# Changing a minibinder against a Desulfovibrionaceae response regulatory protein

The target is a response regulatory domain-containing protein from Desulfovibrionaceae, or possibly one domain of it.

Target sequence: MRFLIIDDDETVHMYLTKLLSSYARCETVFSGAEAIEAFRKAVEDKDPFDTVFMDILMPEMDGHVATKGLRDLEVELGTNGPDEFKLVMITSLNDTKNVSQAFFKGYASCYIVKPFSKVRVLNELRENDIL

Starting minibinder: SEEEKEEKIDAEIGKEIVDGAIEEVPGVTEEKVKEALLKKMAEINPKYKKAVEEIKKAESDEEFFRKFVKTLKKMSASNKKLLVEAVIEELAAQ

The two are predicted to dock like this:
């Protein structure tokens, strides 16, 4: 499995990579633009990402716009349908409007909440067939 | 407990999704949105019919939205897209 982790905070990259590296090969990027390029390259290399972790709380990037960009790219590259990526939103406790938008417009599979708990993150990912 | 907090968050997310649909189609009621969601969910794939029947049995709005979100989490991205499009189209035709 391959995971793409999108967050402007390298601490989030380090935490999730350490937590998830025994389950998947993790790649980290700092922006939606980098995510688009990484996603396209992975498909071209025939080694696509199975799951994308997207932080919608990034101050300089609209995570919803980045998500739409990835879903549009999925259609362009013909990877929608059975091989479509699963989307996990990274959020905070009181941001239910952004999470609901991710489900409604970004077709997210689930969400994980900062600050992270190892047990809660792993349980959420297992319950939603990410792990 | 943390599990109870997560269930309340799921219920709030479910309500926010329904409110978003109301914003997309002015003049529809929450009850019409809920009805359209369940109808279209069952039409998309027979495997959701049992989940739809469990959601219909909800005794409170909190239970309805929590069960609705639980079902959404099990749907593929393609099926979620079909659901949203079908619900908006259904409501706009009213």
């Amino acid at each position: 499995m391959r995971f793409l982790i999108i967050d402007d905070d390298e601490t989030v990259h380090m935490y999730l990579t350490k937590l998830l590296s025994s389950y998947a090969r993790c790649e980290t990027v700092f922006s939606g633009a980098e995510a688009i390029e990484a996603f396209r390259k992975a498909v071209e290399d025939k080694d696509p990402f199975d799951t994308v972790f997207m932080d919608i709380l990034m101050p300089e990037m609209d995570g919803h716009v980045a998500t739409k960009g990835l879903r549009d790219l999925e259609v362009e590259l013909g990877t929608n349908g059975p091989d479509e990526f699963k989307l996990v939103m990274i959020t905070s406790l009181n941001d239910t409007k952004n999470v609901s938008q991710a489900f409604f417009k970004g077709y997210a599979s689930c969400y994980i909440v900062k600050p992270f708990s190892k047990v809660r993150v792993l349980n959420e990912l297992r319950e939603n067939d990410i792990l | 407990s943390e599990e109870e907090k997560e269930e309340k968050i799921d219920a709030e997310i479910g309500k926010e999704i329904v409110d978003g649909a109301i914003e997309e189609v002015p003049g529809v009621t929450e009850e019409k949105v809920k009805e359209a969601l369940l109808k279209k969910m069952a039409e998309i794939n027979p495997k959701y019919k049992k989940a739809v029947e469990e959601i219909k049995k909800a005794e409170s709005d909190e239970e309805f939205f929590r069960k609705f979100v639980k079902t959404l989490k099990k749907m593929s991205a393609s099926n979620k897209k079909l659901l949203v499009e079908a619900v908006i189209e259904e409501l706009a035709a009213q």

All structures and binding effects here are model predictions, so experiments might show something different.

## Design 1: glutamate 24 to isoleucine

The glutamate 24 to isoleucine variant is predicted to lose affinity relative to the reference, meaning the best design so far, here the starting binder. Glu24, in the binder's first helix, forms a salt bridge with target Lys105. Isoleucine has no charge to offer that lysine, which may explain the loss, although the complex is too uncertain to show new contacts.

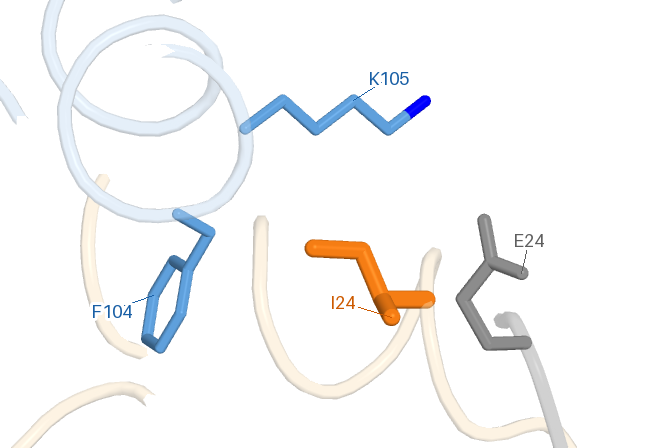
Glutamate 24 to isoleucine near Phe104 and Lys105, with the old side chain gray, the new one orange and target residues blue. Dashes in these pictures mark polar contacts in a single prediction; the discussion ignores those that don't recur across predictions.

## Design 2: alanine 77 to glycine

Changing alanine 77 to glycine renders the binder less potent in the prediction. Ala77, in the fifth helix, rests against target Glu84 and hydrogen bonds to it through the backbone. The variant cannot be placed reliably. Glycine could still make that bond, so the likelier costs are the missing methyl group and a floppier helix.

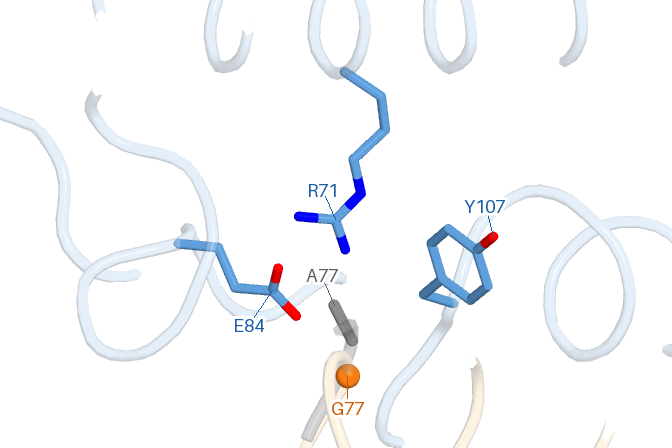
Alanine 77 to glycine, with target Arg71, Glu84 and Tyr107.

## Design 3: isoleucine 13 to leucine

For isoleucine 13 to leucine, predicted binding is lower. Ile13, in the first helix, nestles among target Thr96, Val99, Ser100, Phe103 and Tyr111. With leucine, no dependable binding mode emerges. The two side chains are equally large and similarly greasy but branch at different carbons, which suggests that shape matters here.

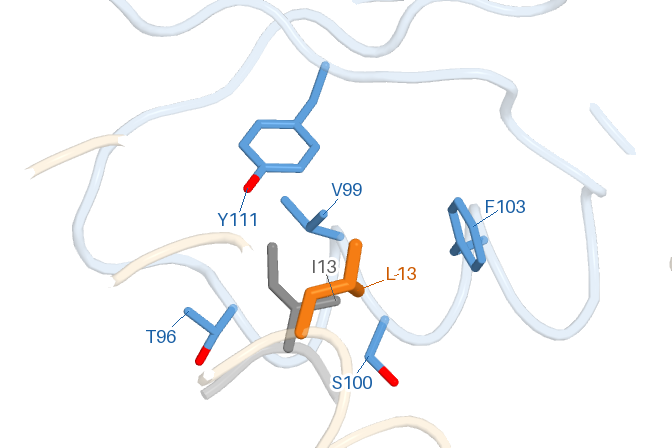
Isoleucine 13 to leucine among target Thr96, Val99, Ser100, Phe103 and Tyr111.

## Design 4: isoleucine 9 to threonine

With isoleucine 9 changed to threonine, the interface is expected to weaken. Ile9, a helical turn before Ile13, lies against target Tyr111, whereas the smaller, polar threonine finds no consistent partner.

The binder also shifts. Its Glu6 loses a salt bridge to target Arg120, Asp10 loses a hydrogen bond to Tyr111, and Glu12 leaves Thr96. Binder Lys8 and Glu16 now touch target Val99, and Lys8 bonds to the Asn94 backbone, but this apparently does not compensate. The nonpolar side chain probably helps hold the helix in position.

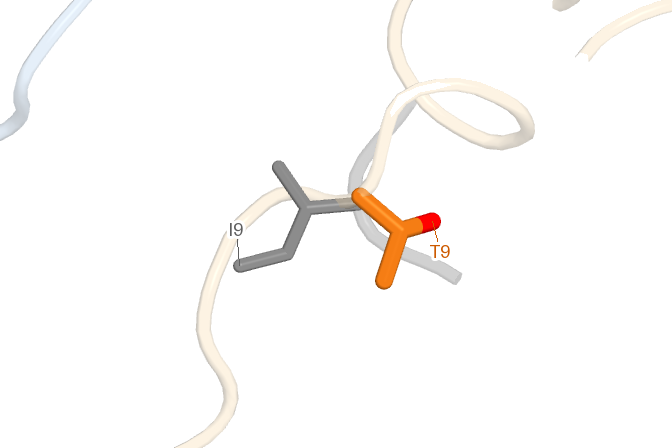
Isoleucine 9 to threonine, with the old binder laid onto the new pose and no target residue near enough to draw.

## Design 5: lysine 80 to alanine

The lysine 80 to alanine variant is computed to lose affinity. Lys80, in the fifth helix, lies along target Tyr107 and hydrogen bonds to the backbone of Ala108 in the same loop. Alanine still touches Tyr107 but has neither the reach nor the amino group for that bond. This is the likely cost, despite a new contact between binder Lys73 and target Cys110.

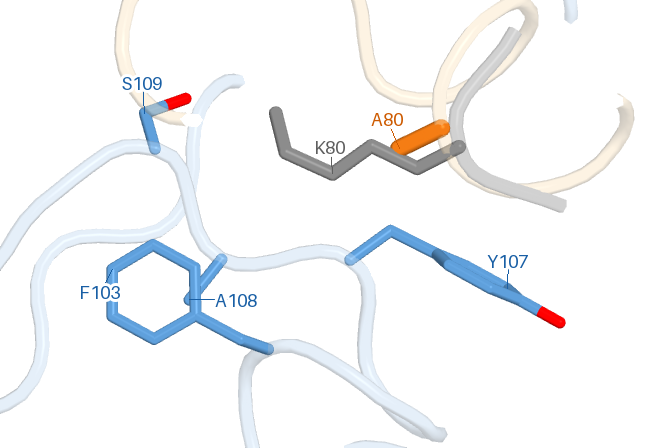
Lysine 80 to alanine, with target Phe103, Tyr107, Ala108 and Ser109.

## Design 6: glutamate 12 to lysine

Changing glutamate 12 to lysine makes the modelled binder more potent, and this design becomes the reference. Either side chain leans on target Thr96 from the first helix, so the differences lie nearby. Binder Glu16 now hydrogen bonds to Thr96 and the Lys97 backbone and also rests against Lys97, while binder Ile17 loses touch with target Phe104.

Positions 12 and 16 are a helical turn apart. Replacing a repulsive pair of glutamates with a lysine and a glutamate may settle Glu16 where it can engage the target.

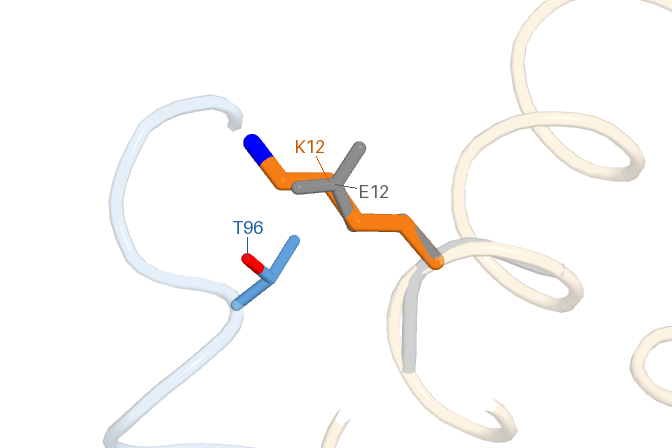
Glutamate 12 to lysine beside target Thr96.

## Design 7: isoleucine 17 to leucine

For isoleucine 17 to leucine, computed binding is lower. In the reference, this first-helix residue sits against target Ser100 and Phe103. Leucine keeps both and reaches Phe104, but binder Ala21 loses its own contact with that ring. Binder Lys73 also picks up target Ser109. The contacts give no clear explanation, though leucine may fit this space less comfortably.

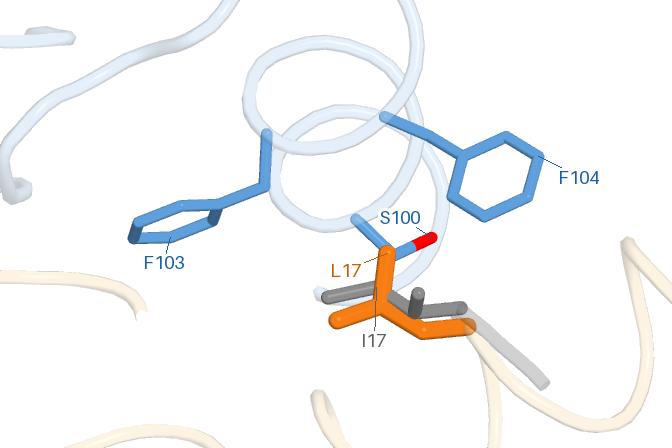
Isoleucine 17 to leucine, with target Ser100, Phe103 and Phe104.

## Design 8: lysine 81 to tyrosine

With lysine 81 changed to tyrosine, the predicted interface becomes much weaker. Lys81, in the fifth helix, lays its flexible chain against target Tyr107. Pairing two aromatic rings might sound attractive, but the variant has no trustworthy docked position. The rigid ring may be too bulky, or the positive charge may matter.

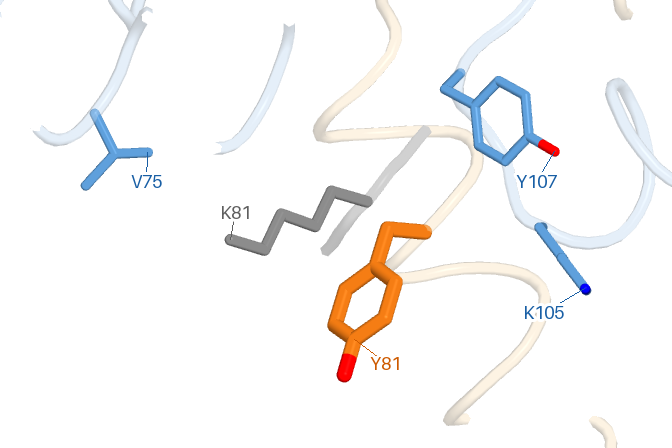
Lysine 81 to tyrosine, with target Val75, Lys105 and Tyr107.

## Design 9: isoleucine 13 to valine and glutamate 16 to histidine

The variant combining isoleucine 13 to valine with glutamate 16 to histidine is expected to lose affinity. Valine touches the same target residues as Ile13, with less bulk. His16 keeps the hydrogen bond to target Thr96 and the contact with Lys97 and adds Ser100, but lacks glutamate's bond to the Lys97 backbone. Binder Ile9 also gains contact with Thr96. Looser packing or the missing bond could be responsible, and the two changes cannot be separated.

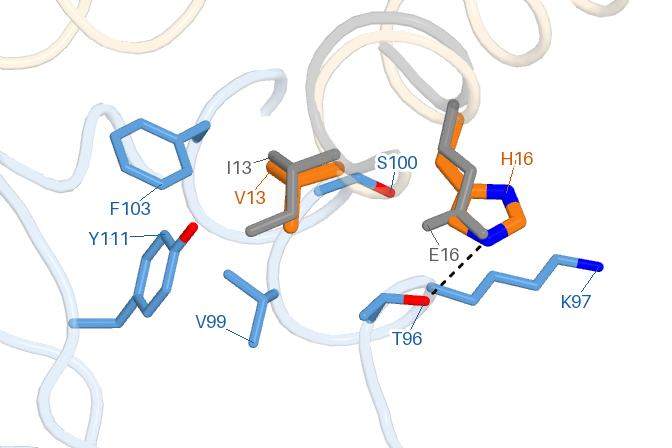
Isoleucine 13 to valine and glutamate 16 to histidine, with target Thr96, Lys97, Val99, Ser100, Phe103 and Tyr111.

## Design 10: isoleucine 17 to glutamine

Changing isoleucine 17 to glutamine renders the binder far less potent in the model. Isoleucine covers target Ser100 and Phe103, while the glutamine variant yields no convincing complex. Burying an amide beside an aromatic ring without hydrogen bond partners would be costly. Together with the milder loss for leucine, this suggests that the site wants both nonpolar character and a particular shape.

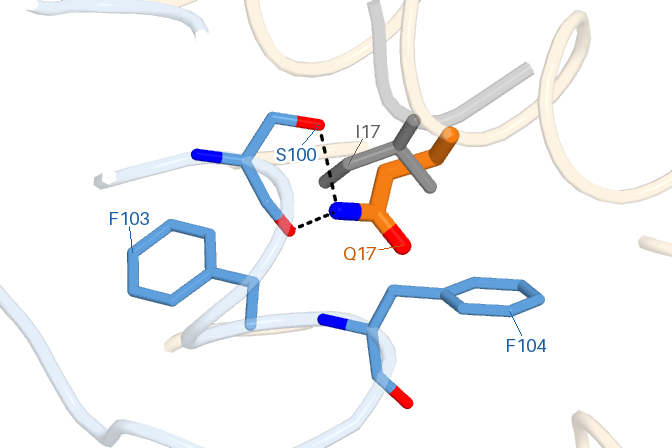
Isoleucine 17 to glutamine, with target Ser100, Phe103 and Phe104.

## Design 11: glutamate 6 to methionine and glycine 20 to serine

For glutamate 6 to methionine together with glycine 20 to serine, predicted binding is much higher, and both changes pass into the new reference. In the previous one, binder Glu6 sits close to the like-charged target Glu124. Methionine removes that repulsion and settles against target Tyr111.

Farther along the first helix, Gly20 only grazes target Phe104, whereas serine makes real contact and should also stiffen the helix somewhat. Both changes are plausible contributors, but neither is tested alone.

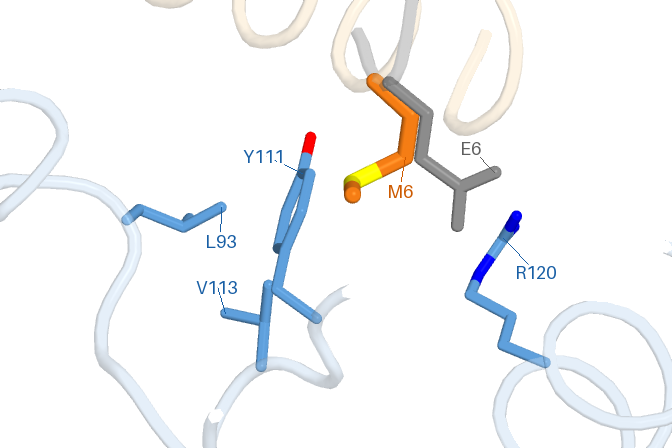
Glutamate 6 to methionine, with target Leu93, Tyr111, Val113 and Arg120.

## Design 12: lysine 12 to histidine

With lysine 12 changed to histidine, the interface is predicted to weaken. Histidine keeps lysine's contact with target Thr96 and even adds a hydrogen bond to it. Elsewhere, binder Lys73 loses target Tyr111 and binder Lys80 loses target Phe103. Histidine is mostly neutral, so a preference for positive charge beside binder Glu16 would fit both this result and the earlier one with glutamate.

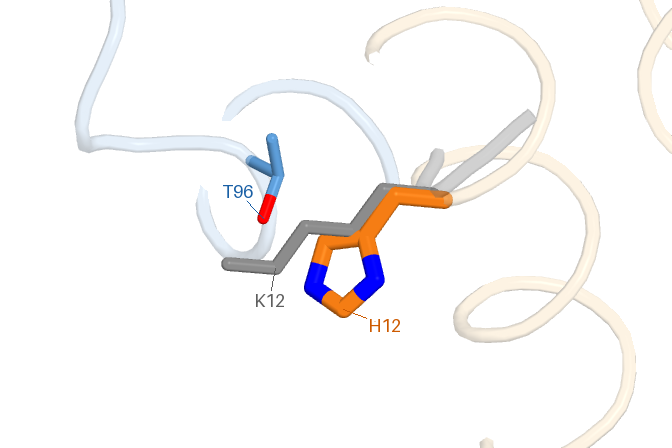
Lysine 12 to histidine beside target Thr96.

## Design 13: valine 69 to phenylalanine

The valine 69 to phenylalanine variant is predicted to gain affinity and becomes the reference. Val69, in the fourth helix, makes no lasting contact with the target. Phenylalanine reaches target Phe103 and Tyr111, forming an aromatic cluster. In exchange, binder Ile9 and Lys73 give up Tyr111, and Ile13 gives up Phe103. A single broad ring probably covers this patch better than those scattered contacts do.

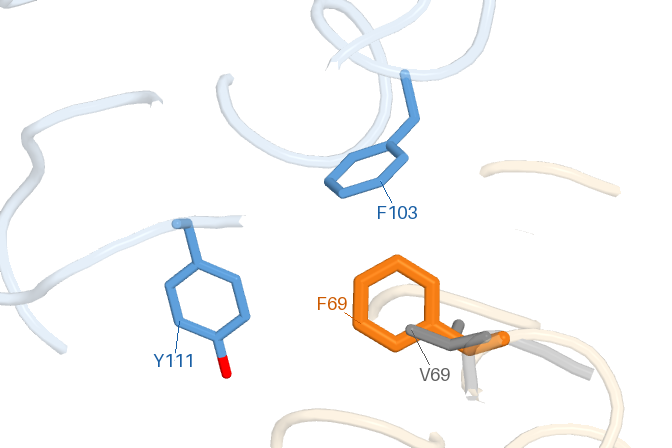
Valine 69 to phenylalanine, with target Phe103 and Tyr111.

## Design 14: glutamate 24 to aspartate

Changing glutamate 24 to aspartate leaves the binder less potent in the prediction. In the current reference, Glu24 rests on target Phe104. Aspartate has the same charge but is a carbon shorter, and only brushes Phe104 and Lys105. Since isoleucine also falls short here, the position seems to need glutamate's reach, perhaps along with its charge.

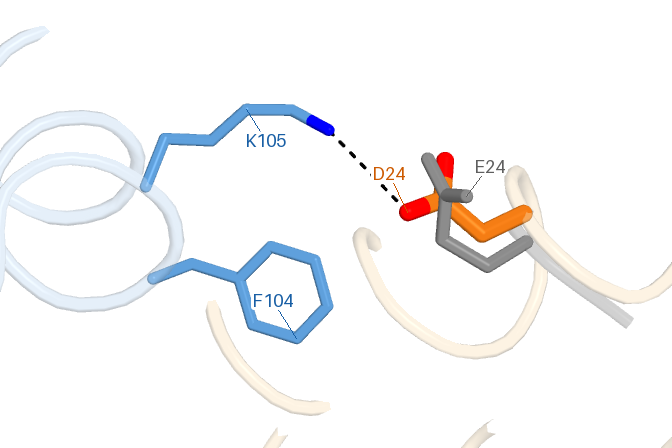
Glutamate 24 to aspartate, with target Phe104 and Lys105.

## Design 15: serine 20 to asparagine

For serine 20 to asparagine, predicted binding is about steady, so the reference keeps serine. Asparagine preserves the contact with target Phe104 and adds a hydrogen bond to target Ser100. That bond may simply replace one to water, bringing little net benefit.

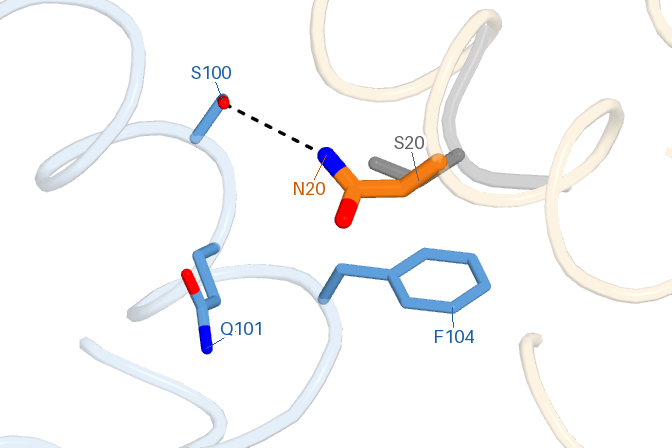
Serine 20 to asparagine, with target Ser100, Gln101 and Phe104.

## Design 16: glutamate 16 to aspartate and phenylalanine 69 to lysine

With glutamate 16 changed to aspartate and phenylalanine 69 to lysine, the computed interface becomes much weaker. In the reference, Glu16 hydrogen bonds to target Thr96 and the Lys97 backbone, and Phe69 covers target Phe103 and Tyr111. The variant's placement is too uncertain to read contacts from. Aspartate may be too short for those bonds, and lysine brings a charge to an aromatic patch, so either or both could be at fault.

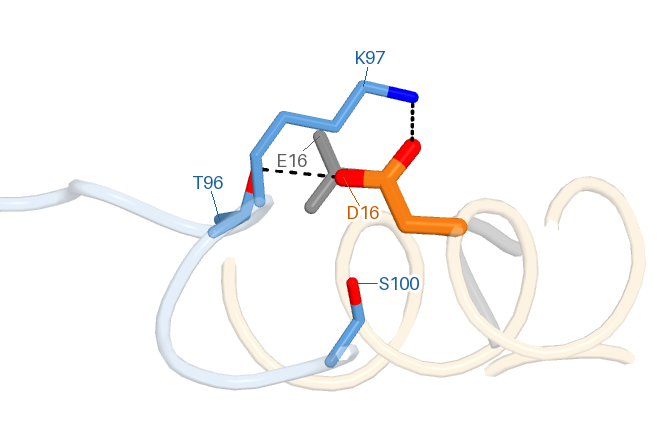
Glutamate 16 to aspartate, with target Thr96, Lys97 and Ser100.

## Design 17: lysine 74 to threonine

The lysine 74 to threonine variant is expected to roughly keep the affinity of the reference, which stays unchanged. Lys74, in the fourth helix, hydrogen bonds to the backbone of target Glu127, while threonine makes no persistent contact. The bond appears dispensable, perhaps because water competes for it.

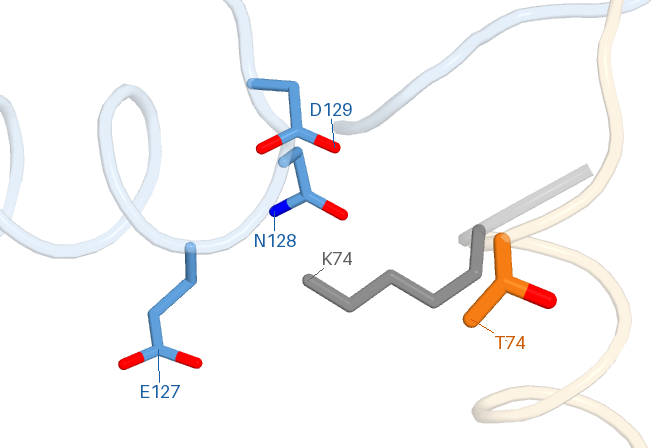
Lysine 74 to threonine, with target Glu127, Asn128 and Asp129.

## The best design

Design 13 is the best overall, with a confidently modelled interface and far better predicted binding than the start. It carries glutamate 6 to methionine, glutamate 12 to lysine, glycine 20 to serine and valine 69 to phenylalanine.

Final sequence: SEEEKMEKIDAKIGKEIVDSAIEEVPGVTEEKVKEALLKKMAEINPKYKKAVEEIKKAESDEEFFRKFFKTLKKMSASNKKLLVEAVIEELAAQ

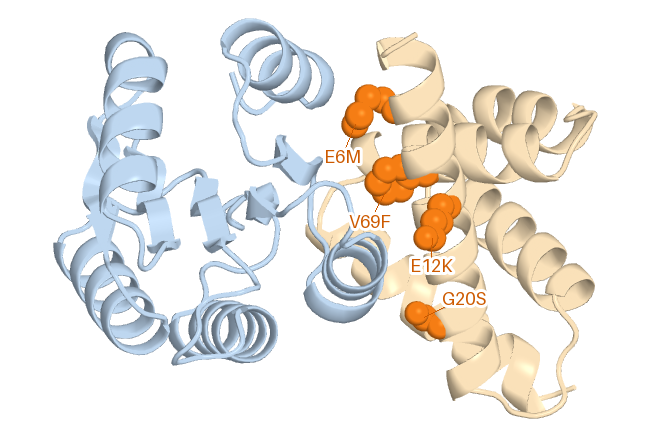
The whole final complex, with the target pale blue, the binder pale orange and the changed side chains as orange spheres.

## What this target wants from a binder

The predictions favor well-fitted nonpolar side chains over the target surface around Val99, Ser100, Phe103 and Tyr111. On the binder, that means isoleucine at 13 and 17 and phenylalanine at 69. Ile9 and Met6 extend this face to target Leu93, although the evidence for Met6 is shared with Ser20.

Around that core, they favor long, charged side chains. Binder Lys12 sits beside Glu16, which bonds to target Thr96 and Lys97, though Glu16 is only ever changed alongside another residue. Binder Glu24 reaches target Phe104, Lys80 bonds to the Ala108 backbone, and Lys81 lies on Tyr107. Binder position 77 prefers alanine to glycine against target Glu84. There is more freedom at 20, which takes serine or asparagine, and at 74, which takes lysine or threonine.

The predictions argue against polar residues at binder positions 9 and 17, leucine at 13 or 17, shorter side chains at 24 or 80, and tyrosine at 81. An extra hydrogen bond is not enough reason to make a change, since neither His12 nor Asn20 turns one into better predicted binding.